User: The target is acyl carrier protein from Enterobacteriaceae: MNNEEALSVIKNIIFEVNGTPVNDINPNDSLITKLAMDSVELIEFLIRLEEFGVKISESQLTDALTVERISQMIVK

The starting minibinder is: SLEEIFVSLARMQYEKFENGPDYDEELIEELEEFIERLKKFVEKEGIYSEALDEIIKKFEELLKKVKEQQ

Predicted structure:
């Protein structure tokens, strides 16, 4: 999976759990601060990411966790 | 584990609601809707935990408290 495919996958999951339109999601957006995802949305998002082989640790769930940072975890 | 992460996230969310601004009708609706989503998600995923039950009870107590202040 390339970078563009990874970004698209992540944006679609965010749209499904949070409702933010894909076109309004930017690679440098923080999930917590910019997208304002709450705890239910975040855990649902993490469950979806495990389907792609990505496990985010509790220490990684900070304001610095952005869409592009997660896409880099998918691409490897 | 995902359960431990979810408990931690739920506790952080509780602190945001508890330490938030003075409650009005809109913020009470946000809390009500969040509690409903939290309960539905736990049922959907089958996540059974004493810690999650405790935090859900705390959310419900907070909701009751802020409604009484209306």
């Amino acid at each position: 999976m390339n970078n563009e495919e990874a970004l698209s996958v992540i944006k679609n999951i965010i749209f499904e759990v949070n409702g933010t339109p894909v076109n309004d999601i930017n690679p440098n957006d923080s999930l917590i601060t910019k997208l304002a995802m709450d705890s239910v949305e975040l855990i649902e998002f993490l469950i979806r990411l495990e389907e792609f082989g990505v496990k985010i640790s509790e220490s990684q769930l900070t304001d610095a966790l952005t869409v592009e940072r997660i896409s880099q975890m998918i691409v490897k | 584990s995902l359960e431990e992460i979810f408990v931690s996230l739920a506790r952080m969310q509780y602190e945001k609601f508890e330490n938030g601004p003075d409650y009005d009708e809109e913020l009470i609706e946000e809390l009500e809707e969040f509690i409903e989503r939290l309960k539905k998600f736990v049922e959907k995923e089958g996540i059974y935990s004493e810690a999650l039950d405790e935090i859900i009870k705390k959310f419900e107590e907070l909701l009751k408290k802020v409604k009484e202040q209306q």

Expert: All structures and binding outcomes here are computed predictions, not measurements.

User: What happens with L2A, A10E and R37F together?

Expert: Binder L2 rests against target I43 and E50, A10 grazes target S39, and R37 forms a salt bridge with target D38. Predicted affinity falls sharply. The model cannot place this mutant reliably, and no single mutation can be blamed.

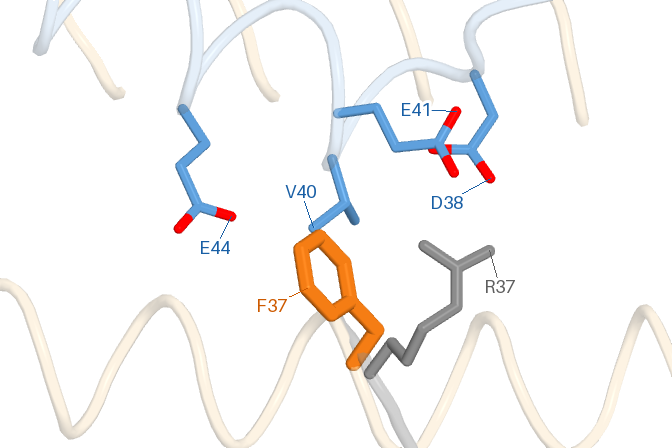
R37F overlaid on the earlier pose near target D38, V40, E41 and E44, with the old side chain gray, the new orange and the target blue. These views use one predicted model apiece and draw its polar contacts as dashes; the description keeps to bonds found in a majority of the models.

User: And L2F, R37H and L38Y?

Expert: Besides L2 and R37, this replaces binder L38, which touches target V40. Predicted affinity is about unchanged, so the baseline stays. F2 spreads over target I43, L46, I47 and E50, and Y38 keeps V40. H37 touches V40 and hydrogen-bonds to target E44, perhaps offsetting the lost salt bridge.

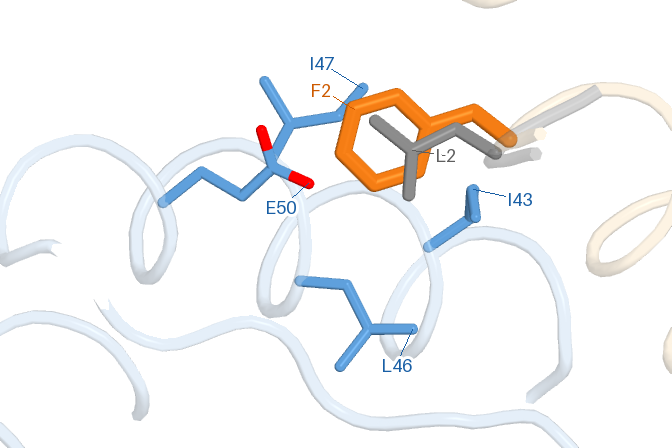
L2F beside target I43, L46, I47 and E50.

User: What about L38V?

Expert: This shortens the leucine against target V40. The mutant is about as likely to bind, by the model, and is not kept. V38 hardly reaches V40, but binder L2 and I5 gain target I47 and I43 respectively, which may compensate.

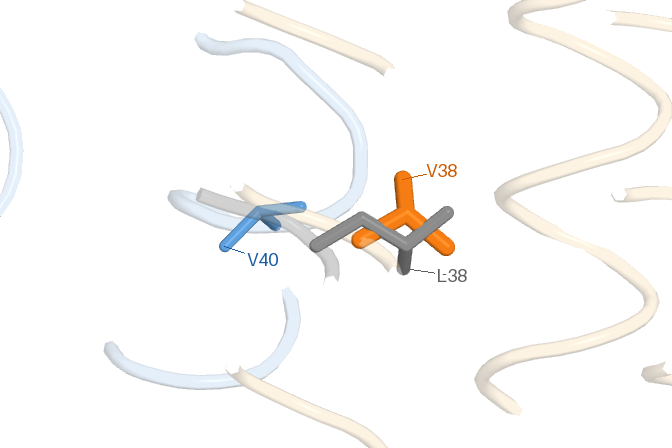
L38V beside target V40.

User: What does A10L do?

Expert: Binder A10 only brushes target S39. The mutation is predicted to strengthen binding and enters the baseline. L10 sits against S39, probably filling space that alanine leaves empty.

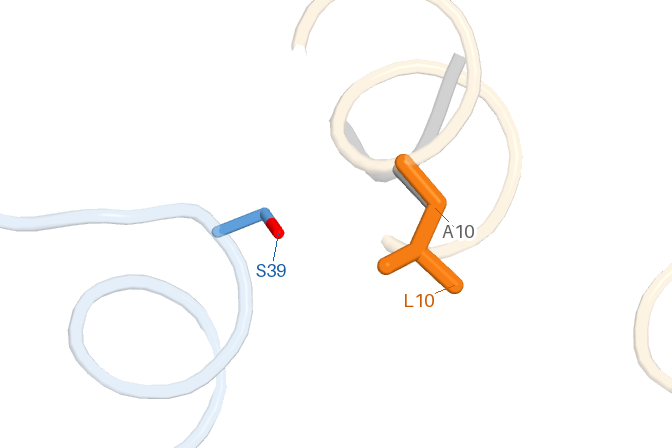
A10L beside target S39.

User: And R37L?

Expert: Binder R37 pairs with target D38. Predicted affinity drops steeply. The binder shifts, L37 meets target I47, and binder L2 leaves target I43 and L46. A polar partner for the target's acidic residues, whether arginine or the earlier histidine, may help hold the orientation.

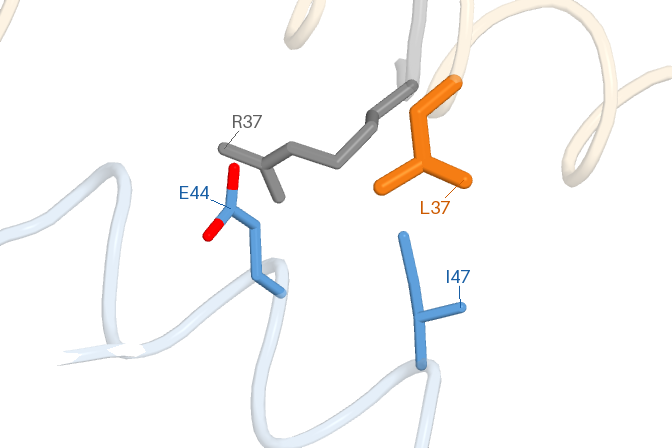
R37L near target E44 and I47, with the old binder overlaid on the new pose.

User: How about L10K, Q13L and F41M?

Expert: Binder L10 touches target S39, Q13 hydrogen-bonds to that serine's backbone, and F41 covers target V40, I43 and E44. By the model, this mutant is far less likely to bind. No dependable arrangement emerges. Leucine's side chain cannot make Q13's hydrogen bond, but the mutations' effects cannot be separated.

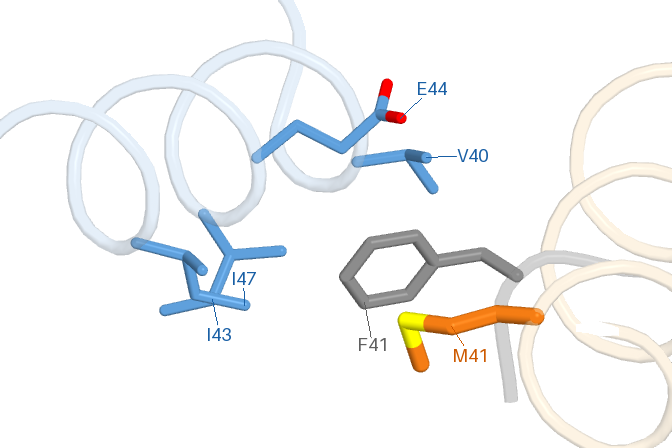
F41M overlaid on the earlier pose near target V40, I43, E44 and I47.

User: What about Q13D?

Expert: Binder Q13 bonds to the backbone of target S39. Predicted affinity rises, making this the baseline. D13 hydrogen-bonds to both the backbone and side chain of S39. That serine begins a helix, where exposed backbone NH groups probably welcome a carboxylate.

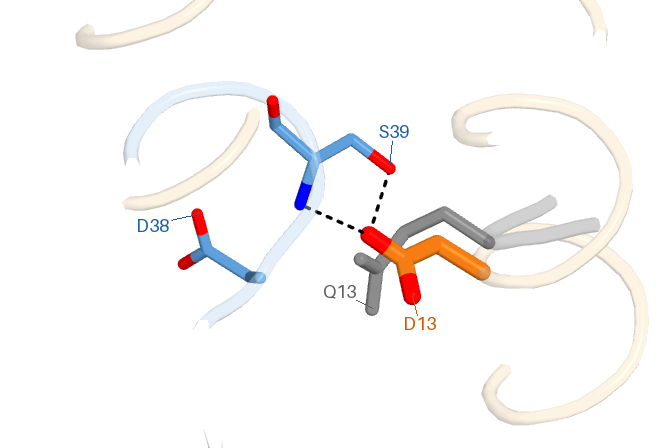
Q13D beside target D38 and S39.

User: And F41L?

Expert: F41, in the binder's second helix, lies across target V40, I43, E44 and I47. Predicted binding holds steady, and the baseline keeps F41. Leucine retains all but I47, suggesting that the ring is dispensable.

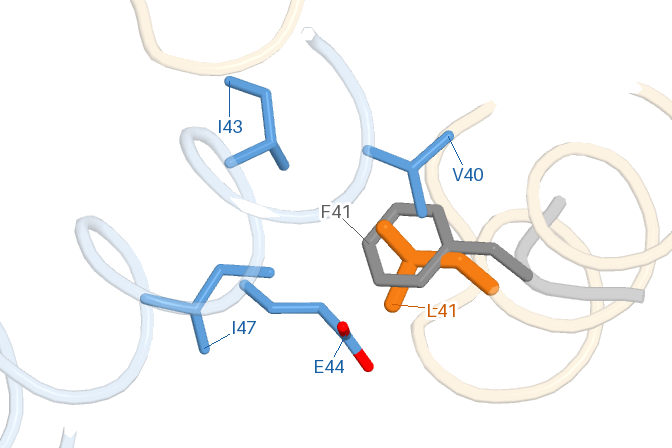
F41L beside target V40, I43, E44 and I47.

User: What does F6Y do?

Expert: F6, in the binder's first helix, contacts target S39, V40 and I43. The mutation is predicted to weaken binding greatly. Y6 keeps S39 and I43, but both it and binder L38 lose V40. The added hydroxyl may fit poorly in this largely nonpolar spot.

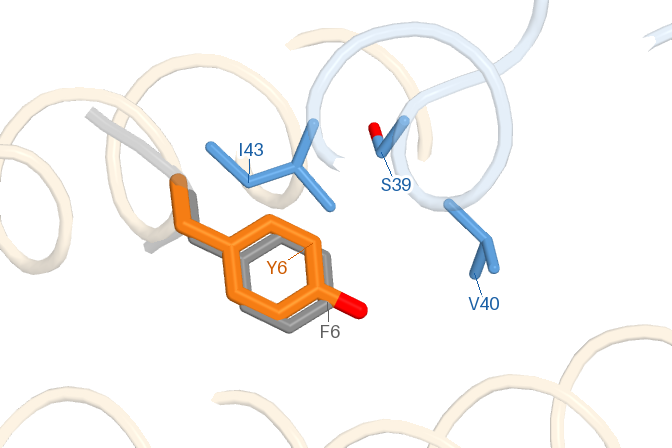
F6Y beside target S39, V40 and I43.

User: What about L2N, I5F and F41Q?

Expert: Binder L2 touches target I43, L46 and E50, I5 touches target E58, and F41 covers target V40, I43, E44 and I47. This mutant is more likely to bind, by the model, and becomes the baseline. N2 has no lasting contact, Q41 keeps V40 and E44, and F5 reaches target L46, S57, E58 and L61. Binder F6 also trades target S39 for I47. The broad packing of F5 plausibly helps, though no mutant isolates it.

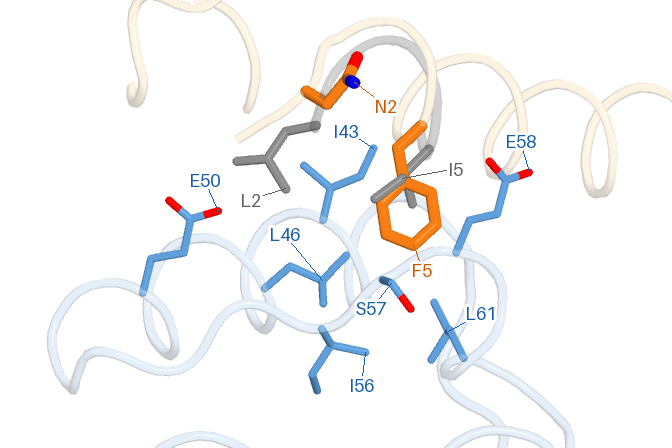
I5F and L2N near target I43, L46, E50, S57, E58 and L61.

User: And E45Y?

Expert: Binder E45 leans on target I47. Predicted affinity goes up, and Y45 joins the baseline. It lies against target E44 and I47 and hydrogen-bonds to E44, while the binder's own I47 meets target I47. Tyrosine probably suits this mixed acidic and nonpolar surface better than another negative charge does.

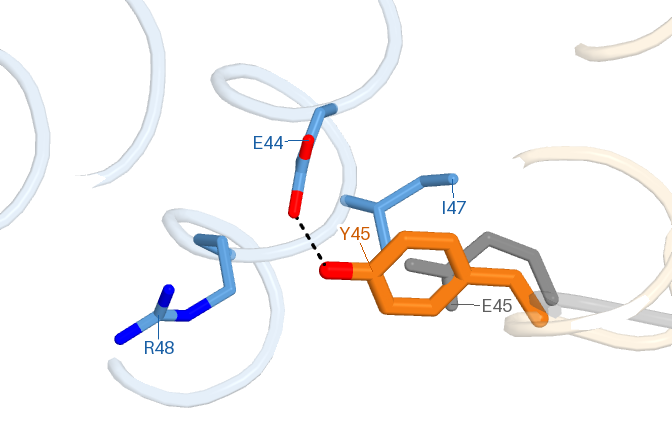
E45Y beside target E44, I47 and R48.

User: How does D13T fare?

Expert: Binder D13 bonds to the backbone and side chain of target S39, close to the like-charged target D38. The mutation is predicted to weaken binding. T13 keeps only the side-chain bond, and losing the backbone bond apparently outweighs any relief from repulsion.

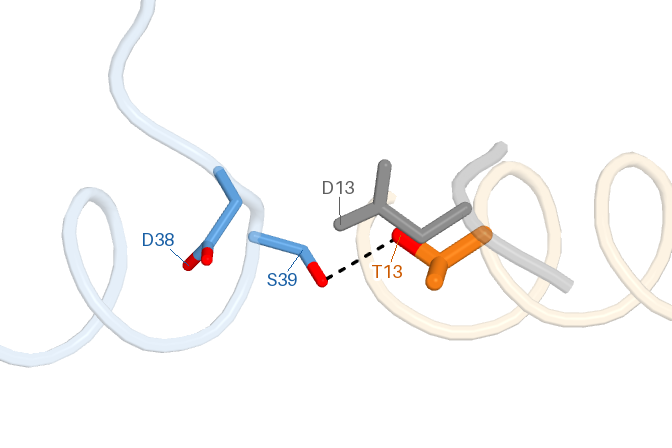
D13T beside target D38 and S39.

User: What does F6Y do on this baseline?

Expert: Binder F6 now contacts target I43, L46 and I47. Predicted affinity barely moves, and F6 stays. Y6 retains only I43. With position 6 now away from target S39 and V40, the hydroxyl may be easier to accommodate.

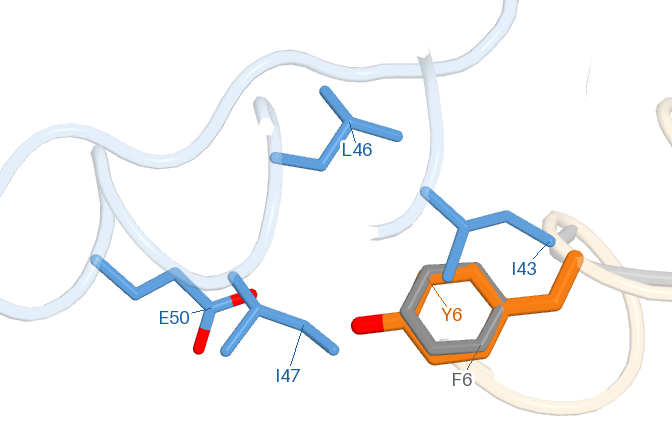
F6Y beside target I43, L46, I47 and E50.

User: And Q41H?

Expert: In this baseline, binder Q41 touches target V40 and I43 and hydrogen-bonds to the V40 backbone. Predicted affinity falls. H41 contacts target I43 and E44 but loses V40, and binder I47 leaves target I47. Phenylalanine, leucine and glutamine all reach V40, so that loss may be the cause.

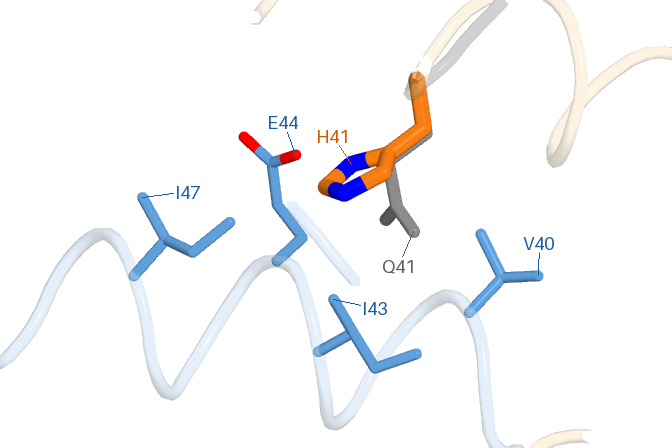
Q41H beside target V40, I43, E44 and I47.

User: What about N2R, F6Y and Q70N?

Expert: Binder N2 now hydrogen-bonds to target E50 and K55, F6 covers target I43, L46 and I47, and Q70 has no stable target partner. The model finds this mutant about equally likely to bind, so the baseline stands. R2 forms a salt bridge with E50 and bonds to the backbone of target I56, but nearness to positive K55 may cancel the benefit. Y6 keeps I43 and I47, and N70 stays unengaged.

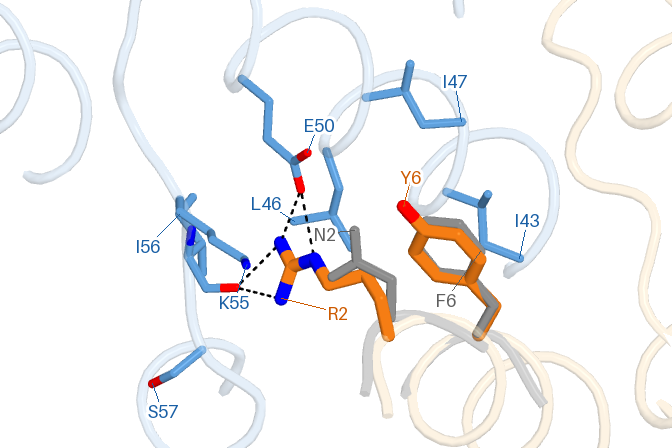
N2R and F6Y near target I43, I47, E50, K55 and I56.

User: And F5R?

Expert: Binder F5 nestles among target L46, S57, E58 and L61. Binding is predicted to weaken. R5 gains a salt bridge with target E50 and a bond to the target's I56 backbone, but loses L46 and L61 and approaches target K55. Binder N2 also loses its bond to E50. The new polar contacts seem a poor exchange for hydrophobic packing.

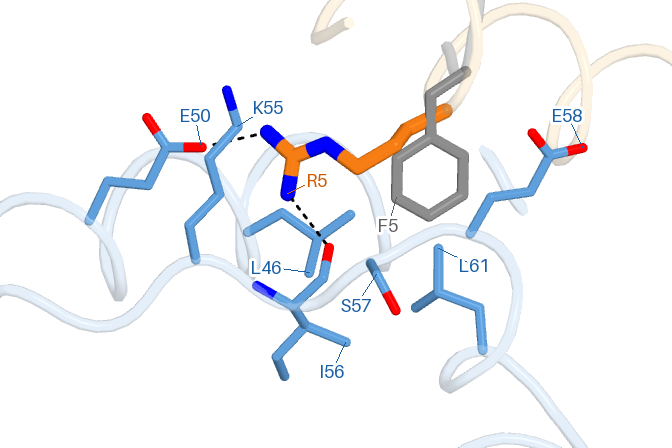
F5R near target L46, E50, K55, I56, E58 and L61.

User: Which design is best overall?

Expert: The one carrying L2N, I5F, A10L, Q13D, F41Q and E45Y. By the model, it is far more likely to bind than the start, and its interface is confidently predicted.

Its sequence is: SNEEFFVSLLRMDYEKFENGPDYDEELIEELEEFIERLKKQVEKYGIYSEALDEIIKKFEELLKKVKEQQ

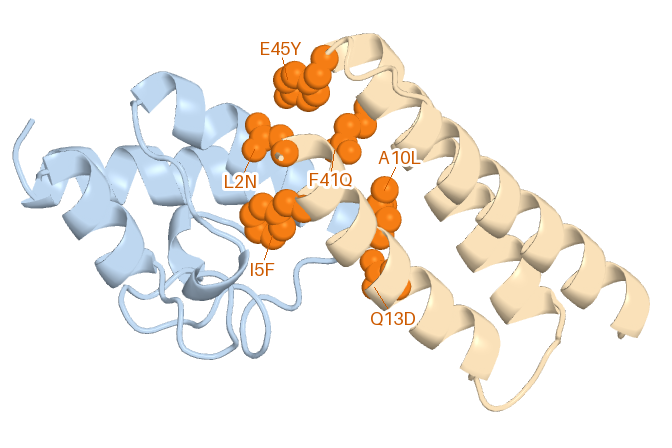
The final complex, with the target pale blue, the binder pale orange and the mutated side chains as orange spheres.

User: What does this target want from a binder?

Expert: The predictions favor hydrophobic cover for target V40, I43, L46, I47 and L61. Binder F5, F6, L9 and L10 supply it from the first helix, and F34, L38 and Y45 from the second. Binder position 41 accepts nonpolar or polar side chains, apparently provided they reach target V40.

Around that patch they favor well-placed polar groups: binder D13 at target S39, R37 at target D38, K44 and Y45 at target E44, and S8 at target E58. Binder positions 2 and 38 look tolerant.

They disfavor leucine at binder position 37, arginine at 5, threonine at 13 and histidine at 41. Tyrosine at 6 is neutral or very costly depending on its surroundings, so a mutation is best judged against the design that will carry it.